Student: The target is a deoxyribodipyrimidine photo-lyase from Vibrio, possibly just one domain: MKLVWLRRDLRAVDNAALNEALISGEPVCALFVATPQQWQQHDLAPIQADLIYRRLFALQEELSALNVPLLYREVATFADSVDAVQQVAVASGAKQVLANRDYELNEQKRDALAAERLQQHGIDWHSFDDKCVMAPGSV

The starting nanobody, numbered sequentially rather than by an antibody scheme, is: QVQLQESGGGLVQAGGSLRLSCAASGSVSSGYAMGWYRQAPGKQRELVAVIRLDKPNYADSVKGRFTISRDNAKNTVYLQMDSLRPEDTAVYYCNAKKLFLESEQYWGQGTQVTVSS

Co-folded model of the target and the binder:
């Protein structure tokens, strides 16, 4: 079983990590970890938070067409996301966790910690360069 | 922690109208389905109306008479109750349920609605 950890890449099309996970025909689940309290602390407007939840609802239907369940977890802070990913990966029996790379410093540190903790449980971490260029009118 | 406070209940004649309000505190956002339940004496609590991402859904017994609406900027949900009947008499409870975490939900303290014949 493969677990795809979605961050800013809330889409089923042109998603490098998702595409790689689906190649083998093994069961695939997707995971989103929300941090609504931290979104508010970073001045995320209520309209922007609304757009995230609307995207998640539409994404759940898109992934269902691919036989990919969307799992959801909520944590208090950005740093707690690693714990949530580890818990889901272990509980689901995932052999691999796949994610598209984030290039910001804090996200790279988070992902390095995630890779380390997953490897301690015998779970492989794989990251991909997701070079999807935004089309006019796309979000 | 989400806290919900209902208002607008009271005594009204059959055929009349009331408008319930539910003000939410804390980090309630579009990530919650907001709704109204009611409980008459000796009966189980039942769904009246729910709104999820601006899409309302109603119990059959209230369709066409009640309207749920939501103001995300004010963090408030409303229930407009028209053509009230004595069988609408109940304590009305506001509810907030997290869209992807069904076990996380919050209840208000309730507001009494009494419809006299």
């Amino acid at each position: 079983m493969k677990l795809v950890w979605l961050r800013r890449d809330l889409r089923a099309v042109d998603n490098a990590a998702l595409n790689e996970a689906l190649i083998s025909g093994e069961p695939v689940c997707a995971l989103f970890v929300a941090t609504p309290q931290q979104w508010q602390q970073h001045d995320l407007a209520p309209i922007q938070a609304d757009l995230i939840y609307r995207r998640l609802f539409a994404l759940q239907e898109e992934l269902s067409a691919l036989n990919v369940p969307l799992l959801y977890r909520e944590v208090a802070t950005f740093a707690d996301s690693v714990d949530a990913v580890q818990q889901v990966a272990v509980a689901s029996g995932a052999k691999q966790v796949l994610a598209n790379r984030d290039y910001e410093l804090n996200e790279q540190k988070r992902d390095a910690l995630a890779a380390e903790r997953l490897q301690q449980h015998g779970i492989d971490w794989h990251s991909f360069d997701d070079k999807c260029v935004m089309a006019p009118g796309s979000v | 922690q989400v806290q919900l406070q209902e208002s607008g209940g009271g005594l009204v004649q059959a055929g009349g109208s009331l408008r319930l309000s539910c003000a939410a505190s804390g980090s309630v956002s579009s990530g919650y389905a907001m709704g109204w339940y009611r409980q008459a004496p000796g009966k189980q609590r039942e769904l009246v109306a729910v709104i999820r991402l601006d899409k309302p859904n109603y119990a059959d017994s209230v369709k066409g008479r009640f309207t749920i609406s939501r103001d995300n900027a004010k963090n408030t949900v409303y229930l407009q109750m028209d053509s009230l009947r004595p069988e609408d008499t109940a304590v009305y409870y506001c509810n907030a349920k997290k869209l992807f975490l069904e076990s996380e939900q919050y209840w208000g303290q309730g507001t009494q609605v009494t419809v006299s014949s």

What is the site like?

Tutor: It is mostly helical, running from target Pro36 to Gln60, with Tyr72 and Glu74 on a strand. All structures and binding effects here are model predictions, and experiments might disagree.

Student: The first trial is Ser27Ile + Val28Tyr, in CDR1. The start has no reliable pose, so their original contacts are unknown. What happens?

Tutor: Predicted affinity increases greatly, making this the parent. Tyr28 lies against target Pro36, Trp39, Gln40, Leu44, Pro46 and Ala49, and hydrogen-bonds to the backbone of Gln40 and Leu44. Ile27 only grazes Gln40, so the ring probably contributes more.

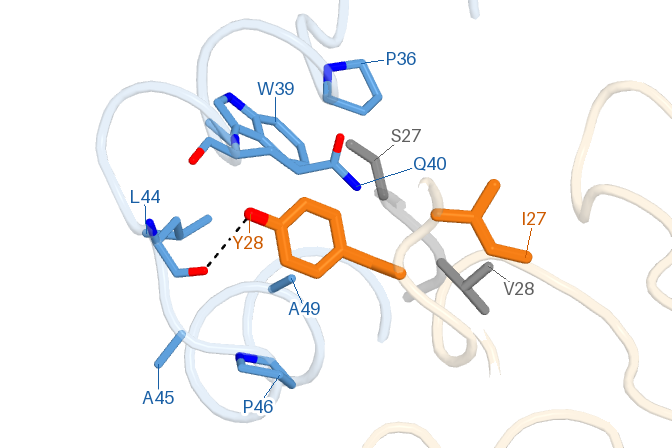
Val28Tyr + Ser27Ile near target Trp39 and Pro46, the old binder overlaid on the new pose, with old side chains gray, new ones orange and target residues blue. In every panel, a dashed line is a polar contact in that particular model; the description keeps to bonds found in a majority of the models.

Student: Next is Ser30Asn + Phe100Met. Ser30 hydrogen-bonds to target Asp50, while Phe100, in CDR3, touches target Leu56, Phe57, Gln60 and Tyr72.

Tutor: This is a far poorer predicted binder, with no dependable pose. Disturbing a polar and a hydrophobic anchor together may be too much.

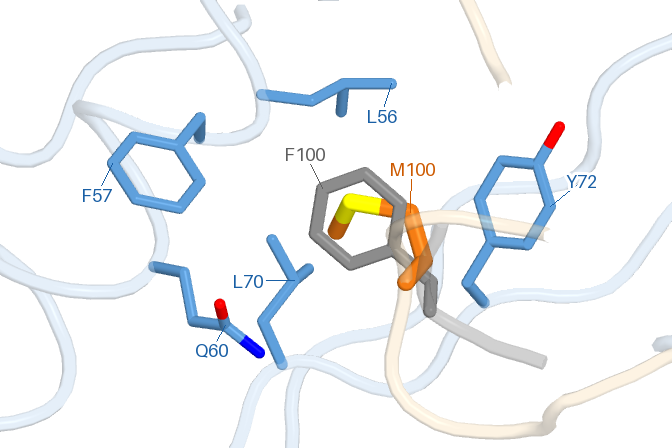
Phe100Met beside target Leu56, Phe57 and Tyr72.

Student: And Tyr28Leu + Leu53Glu + Lys98Asn? Tyr28 covers the target's Trp39 patch, Leu53 in CDR2 touches target Arg54 and Phe57, and Lys98 forms a salt bridge with target Glu74.

Tutor: It comes out far behind in the prediction, without a clear placement. All three loops are altered, so the cause is uncertain.

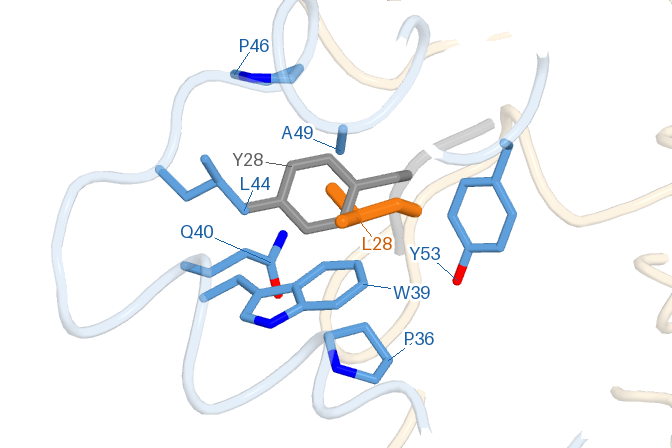
Tyr28Leu beside target Pro36, Trp39 and Pro46.

Student: What about Ser30Thr + Asp54Glu? Ser30 bonds to target Asp50, and binder Asp54 pairs with target Arg54.

Tutor: The pair is predicted to impair binding. Glu54 keeps the salt bridge, but Thr30 touches Asp50 without the hydrogen bond. Its extra methyl may misalign the hydroxyl.

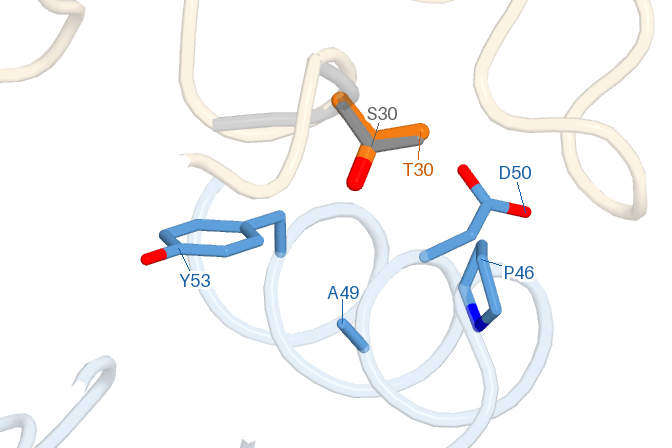
Ser30Thr beside target Asp50 and Tyr53.

Student: Now Lys98His + Leu99Arg + Leu101Arg, in CDR3. Lys98 pairs with target Glu74, Leu99 has no stable contact, and Leu101 touches target Tyr72.

Tutor: This strongly outperforms the parent in silico and replaces it. His98 hydrogen-bonds to Glu74, Arg101 takes over the salt bridge, and both rest on Tyr72. Arg99 reaches target Phe57, and framework Arg70 pairs with target Asp50. Arginine's flat, charged tip plausibly suits this aromatic and acidic surface, though no change is tested alone.

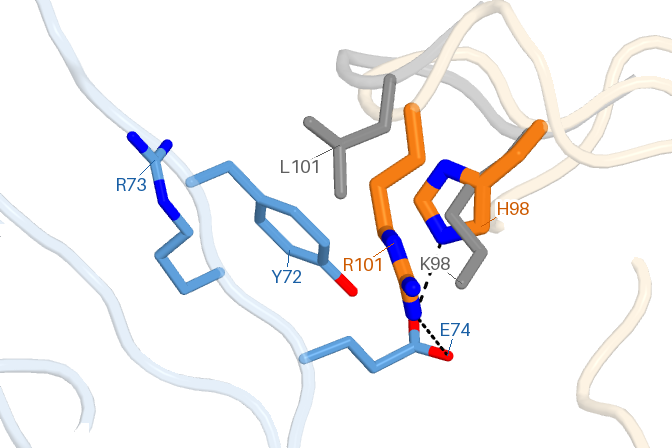
Lys98His + Leu101Arg beside target Tyr72 and Glu74.

Student: How does Gly26Tyr + Ser30Arg + Gly31Pro fare? The glycines brush target Gln40 and Tyr53 respectively, and Ser30 meets target Asp50 and Tyr53.

Tutor: Predicted affinity decreases sharply, and no convincing pose remains. Arginine could complement Asp50 in charge, but added bulk and a rigid proline may distort CDR1.

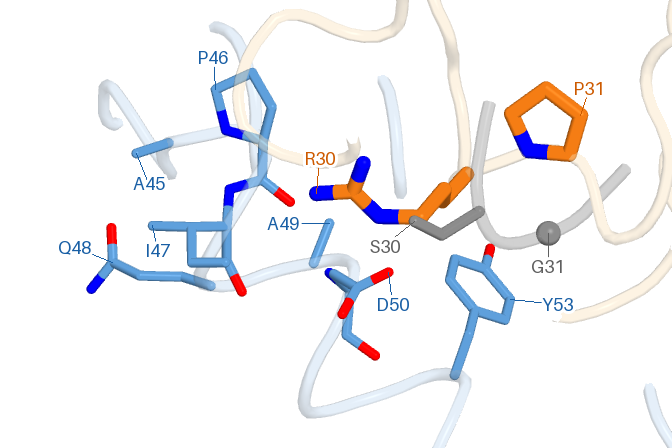
Ser30Arg + Gly31Pro near target Asp50 and Tyr53, overlaid on the parent's pose.

Student: Take Tyr28Asn + Ser30Pro + Glu104Gln. Tyr28 and Ser30 hold the target's Trp39 patch and Asp50, while Glu104 sits near the like-charged target Glu74.

Tutor: It underperforms badly in silico, with no settled placement. Any relief of repulsion is probably outweighed by losing the ring and the serine hydroxyl.

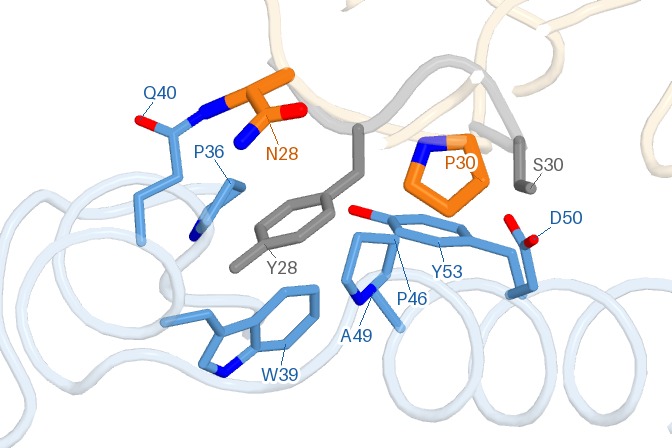
Tyr28Asn + Ser30Pro beside target Trp39 and Asp50.

Student: Then Tyr28Ile + Arg99Leu + Arg101Asn? Tyr28 spans the Trp39 patch, Arg99 touches target Phe57, and Arg101 engages target Tyr72 and Glu74.

Tutor: These are predicted to impair binding severely. Ile28 retains target Pro36, Gln40 and Ala49 but no backbone hydrogen bonds, and neither Leu99 nor Asn101 holds a contact. The shorter side chains seem to lack reach.

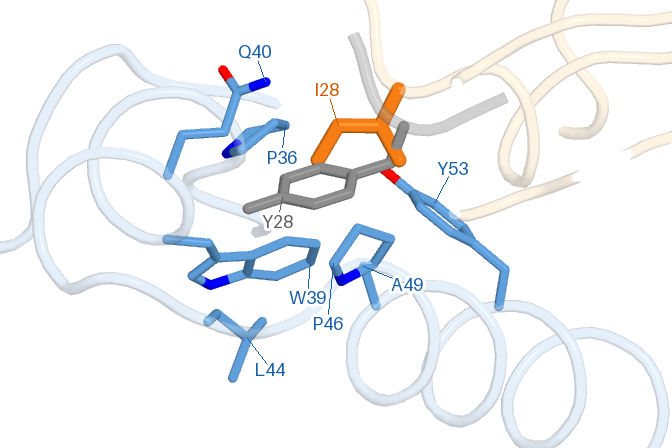
Tyr28Ile beside target Pro36, Gln40 and Ala49.

Student: What of Leu53Tyr + Asp54Arg + Phe100Ser? Binder Leu53 touches target Arg54 and Phe57, Asp54 pairs with that arginine, and Phe100 meets target Leu56, Phe57 and Tyr72.

Tutor: The variant is a much poorer predicted binder, lacking a trustworthy pose. Likely problems are arginine facing arginine and serine leaving a hydrophobic patch bare.

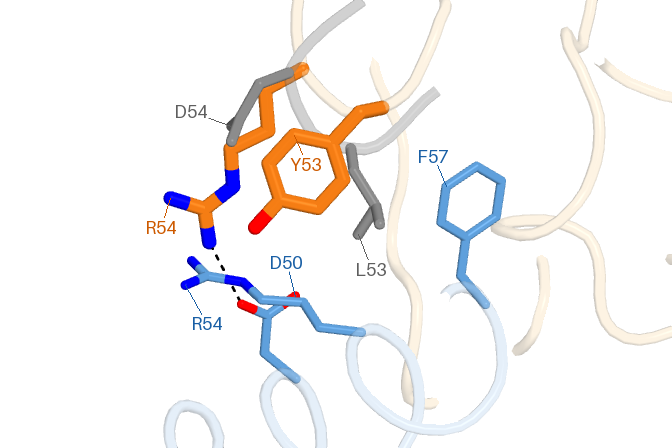
Leu53Tyr + Asp54Arg beside target Arg54 and Phe57.

Student: Next comes Gly26Ile + Phe100Leu. Gly26 skims target Gln40, and Phe100 sits on that same hydrophobic patch.

Tutor: It comes out ahead in the prediction and becomes the parent. Leu100 keeps target Leu56, Phe57 and Tyr72 and adds Tyr53, perhaps fitting better among the rings. Ile26 has no lasting contact, but Ile27 now settles on target Pro36, Gln37 and Gln40, so either change could be responsible.

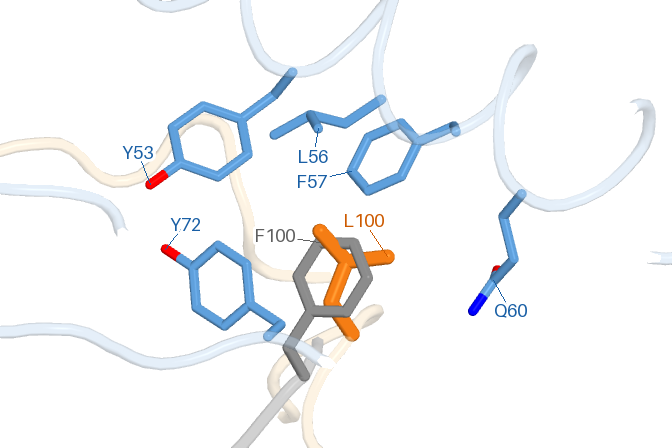
Phe100Leu among target Tyr53, Leu56, Phe57 and Tyr72.

Student: And Tyr28Leu + Ser30Asn + Arg99Gly? Tyr28 covers the Trp39 patch, and Arg99 touches target Phe57. Ser30 now nestles against target Ala49, Asp50 and Tyr53, bonding to Asp50's side chain and backbone.

Tutor: Predicted affinity decreases steeply. Asn30 still bonds to Asp50, but Leu28 and Ile27 lose their hold, and Gly99 hardly touches the target. Without the ring, that stretch of CDR1 apparently comes loose.

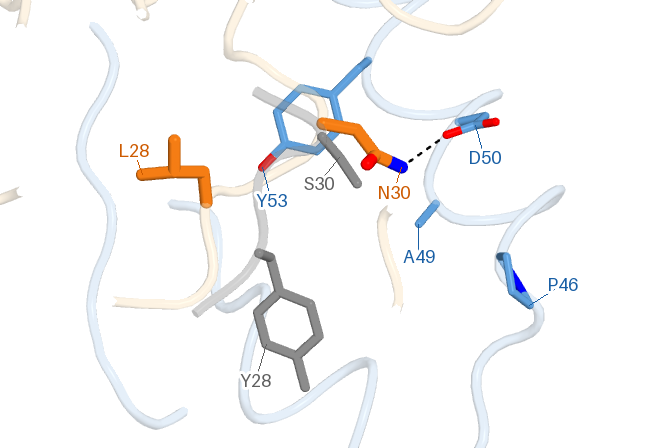
Tyr28Leu + Ser30Asn near target Pro46 and Asp50, the old binder overlaid on the new pose.

Student: Consider Gly31Ala + Arg99Tyr. Gly31 lightly touches target Tyr53 and Phe57, and Arg99 leans on the latter.

Tutor: In silico, it underperforms by a wide margin. Ala31 meets Tyr53, but Ser30 loses that contact and its bond to Asp50's backbone, while Tyr99 finds no steady partner. Even a methyl may displace CDR1 here.

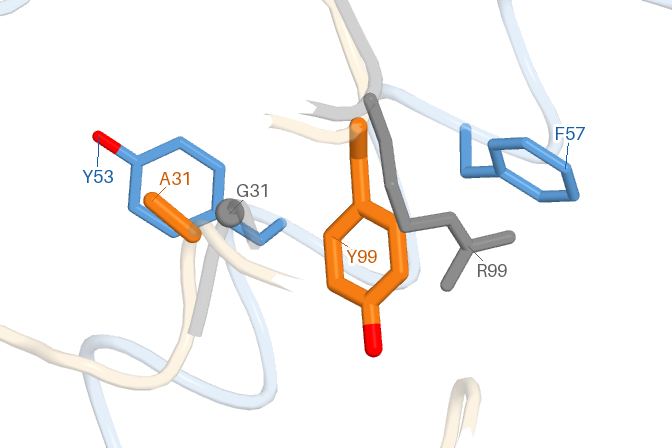
Gly31Ala + Arg99Tyr beside target Tyr53 and Phe57.

Student: How about Tyr28Thr + Ser30Gln + Leu100Phe? The old residues hold the target's Trp39 patch, Asp50 and the Phe57 patch respectively.

Tutor: The prediction puts it far behind, with no credible pose. Earlier parents tolerate Phe100, so the CDR1 changes are the likelier cause.

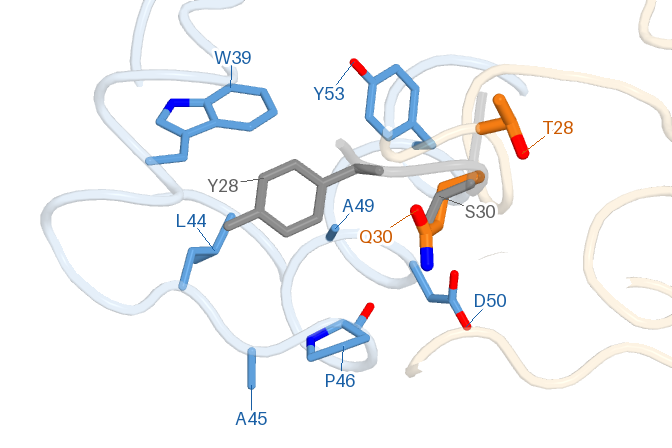
Tyr28Thr + Ser30Gln near target Trp39 and Asp50, overlaid on the parent's pose.

Student: And Ser30Thr + Arg101Ile? Ser30 bonds to target Asp50, and in this parent Arg101 touches only target Tyr72.

Tutor: They are predicted to impair binding greatly. Ile101 keeps Tyr72, but Thr30 again makes no hydrogen bond, and binder Arg70 loses its salt bridge to Asp50. The polar network there seems sensitive to small shifts.

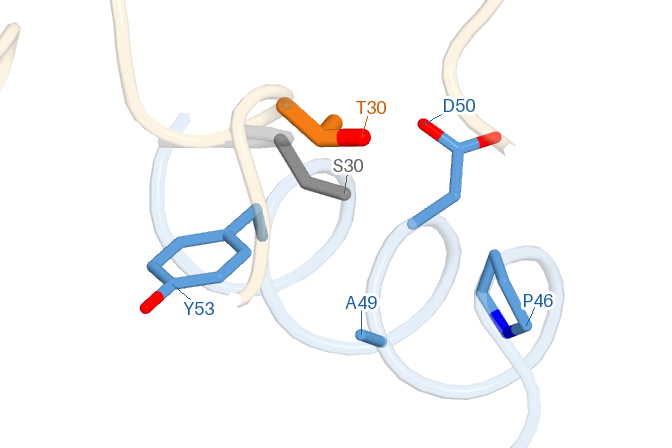
Ser30Thr beside target Ala49, Asp50 and Tyr53.

Student: What happens with Tyr28Pro + Leu100Met? Tyr28 fills the Trp39 patch, and Leu100 touches target Tyr53, Leu56, Phe57 and Tyr72.

Tutor: It is a far poorer predicted binder. Pro28 keeps target Pro36, Trp39 and Ala49 but loses the hydrogen bonds, and Met100 trades target Tyr53 and Leu56 for Leu70. Both anchors probably fit less well.

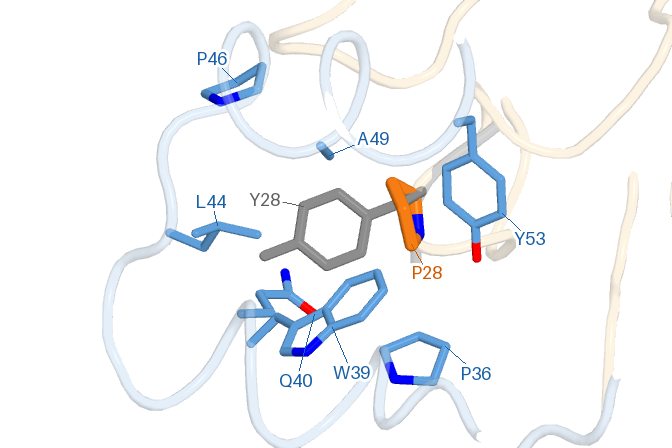
Tyr28Pro beside target Pro36, Trp39 and Ala49.

Student: And Ser30Asn + Gly31Asn? Ser30 bonds to target Asp50, while Gly31 grazes target Tyr53 and Phe57.

Tutor: Predicted affinity decreases drastically, and the pose becomes uncertain. Larger side chains may crowd this close approach to the helix.

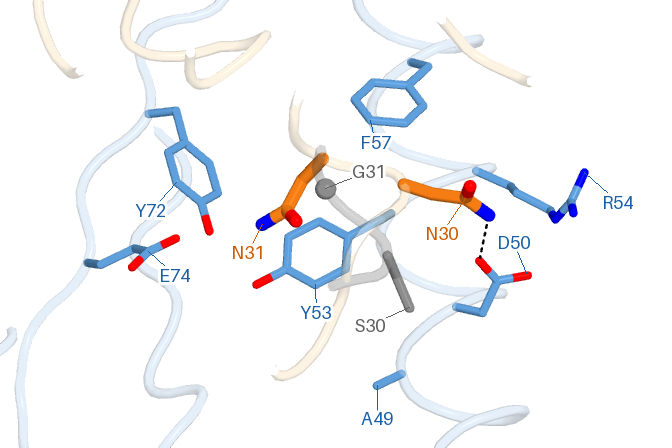
Ser30Asn + Gly31Asn near target Asp50, Tyr53 and Phe57.

Student: Which design is best overall?

Tutor: The one carrying Gly26Ile + Ser27Ile + Val28Tyr + Lys98His + Leu99Arg + Phe100Leu + Leu101Arg. It is a far better predicted binder than the start, with a confidently modelled interface: QVQLQESGGGLVQAGGSLRLSCAASIIYSSGYAMGWYRQAPGKQRELVAVIRLDKPNYADSVKGRFTISRDNAKNTVYLQMDSLRPEDTAVYYCNAKHRLRESEQYWGQGTQVTVSS

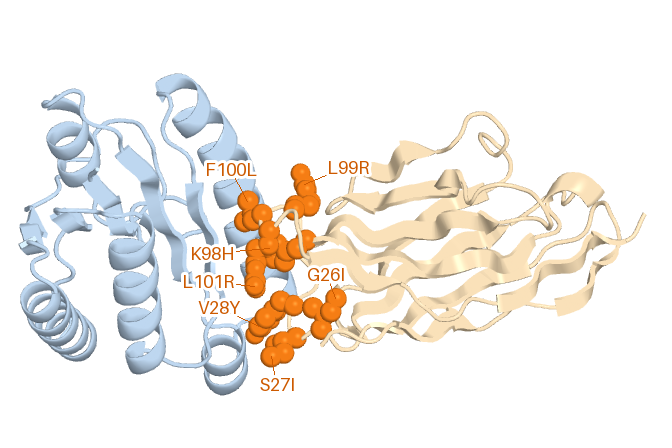
The final complex, target pale blue and binder pale orange, with side chains that differ from the start as orange spheres.

Student: So what does this target want?

Tutor: The predictions favor tyrosine at binder position 28, covering the target's Trp39 patch and bonding to its backbone, with Ile27 alongside. They favor small residues at 30 and 31, with Ser30 joining framework Arg70 and Asn72 around target Asp50. In CDR2, hydrophobic Leu53 and acidic Asp54 suit target Phe57 and Arg54. CDR3 does best with leucine at 100, His98 bonding to target Glu74, and Arg99 and Arg101 against target Phe57 and Tyr72.

They argue against shrinking Tyr28, enlarging Ser30 or Gly31, facing target Arg54 with a positive charge, or making position 100 small and polar. Since every trial combines changes, each single-position preference remains an inference.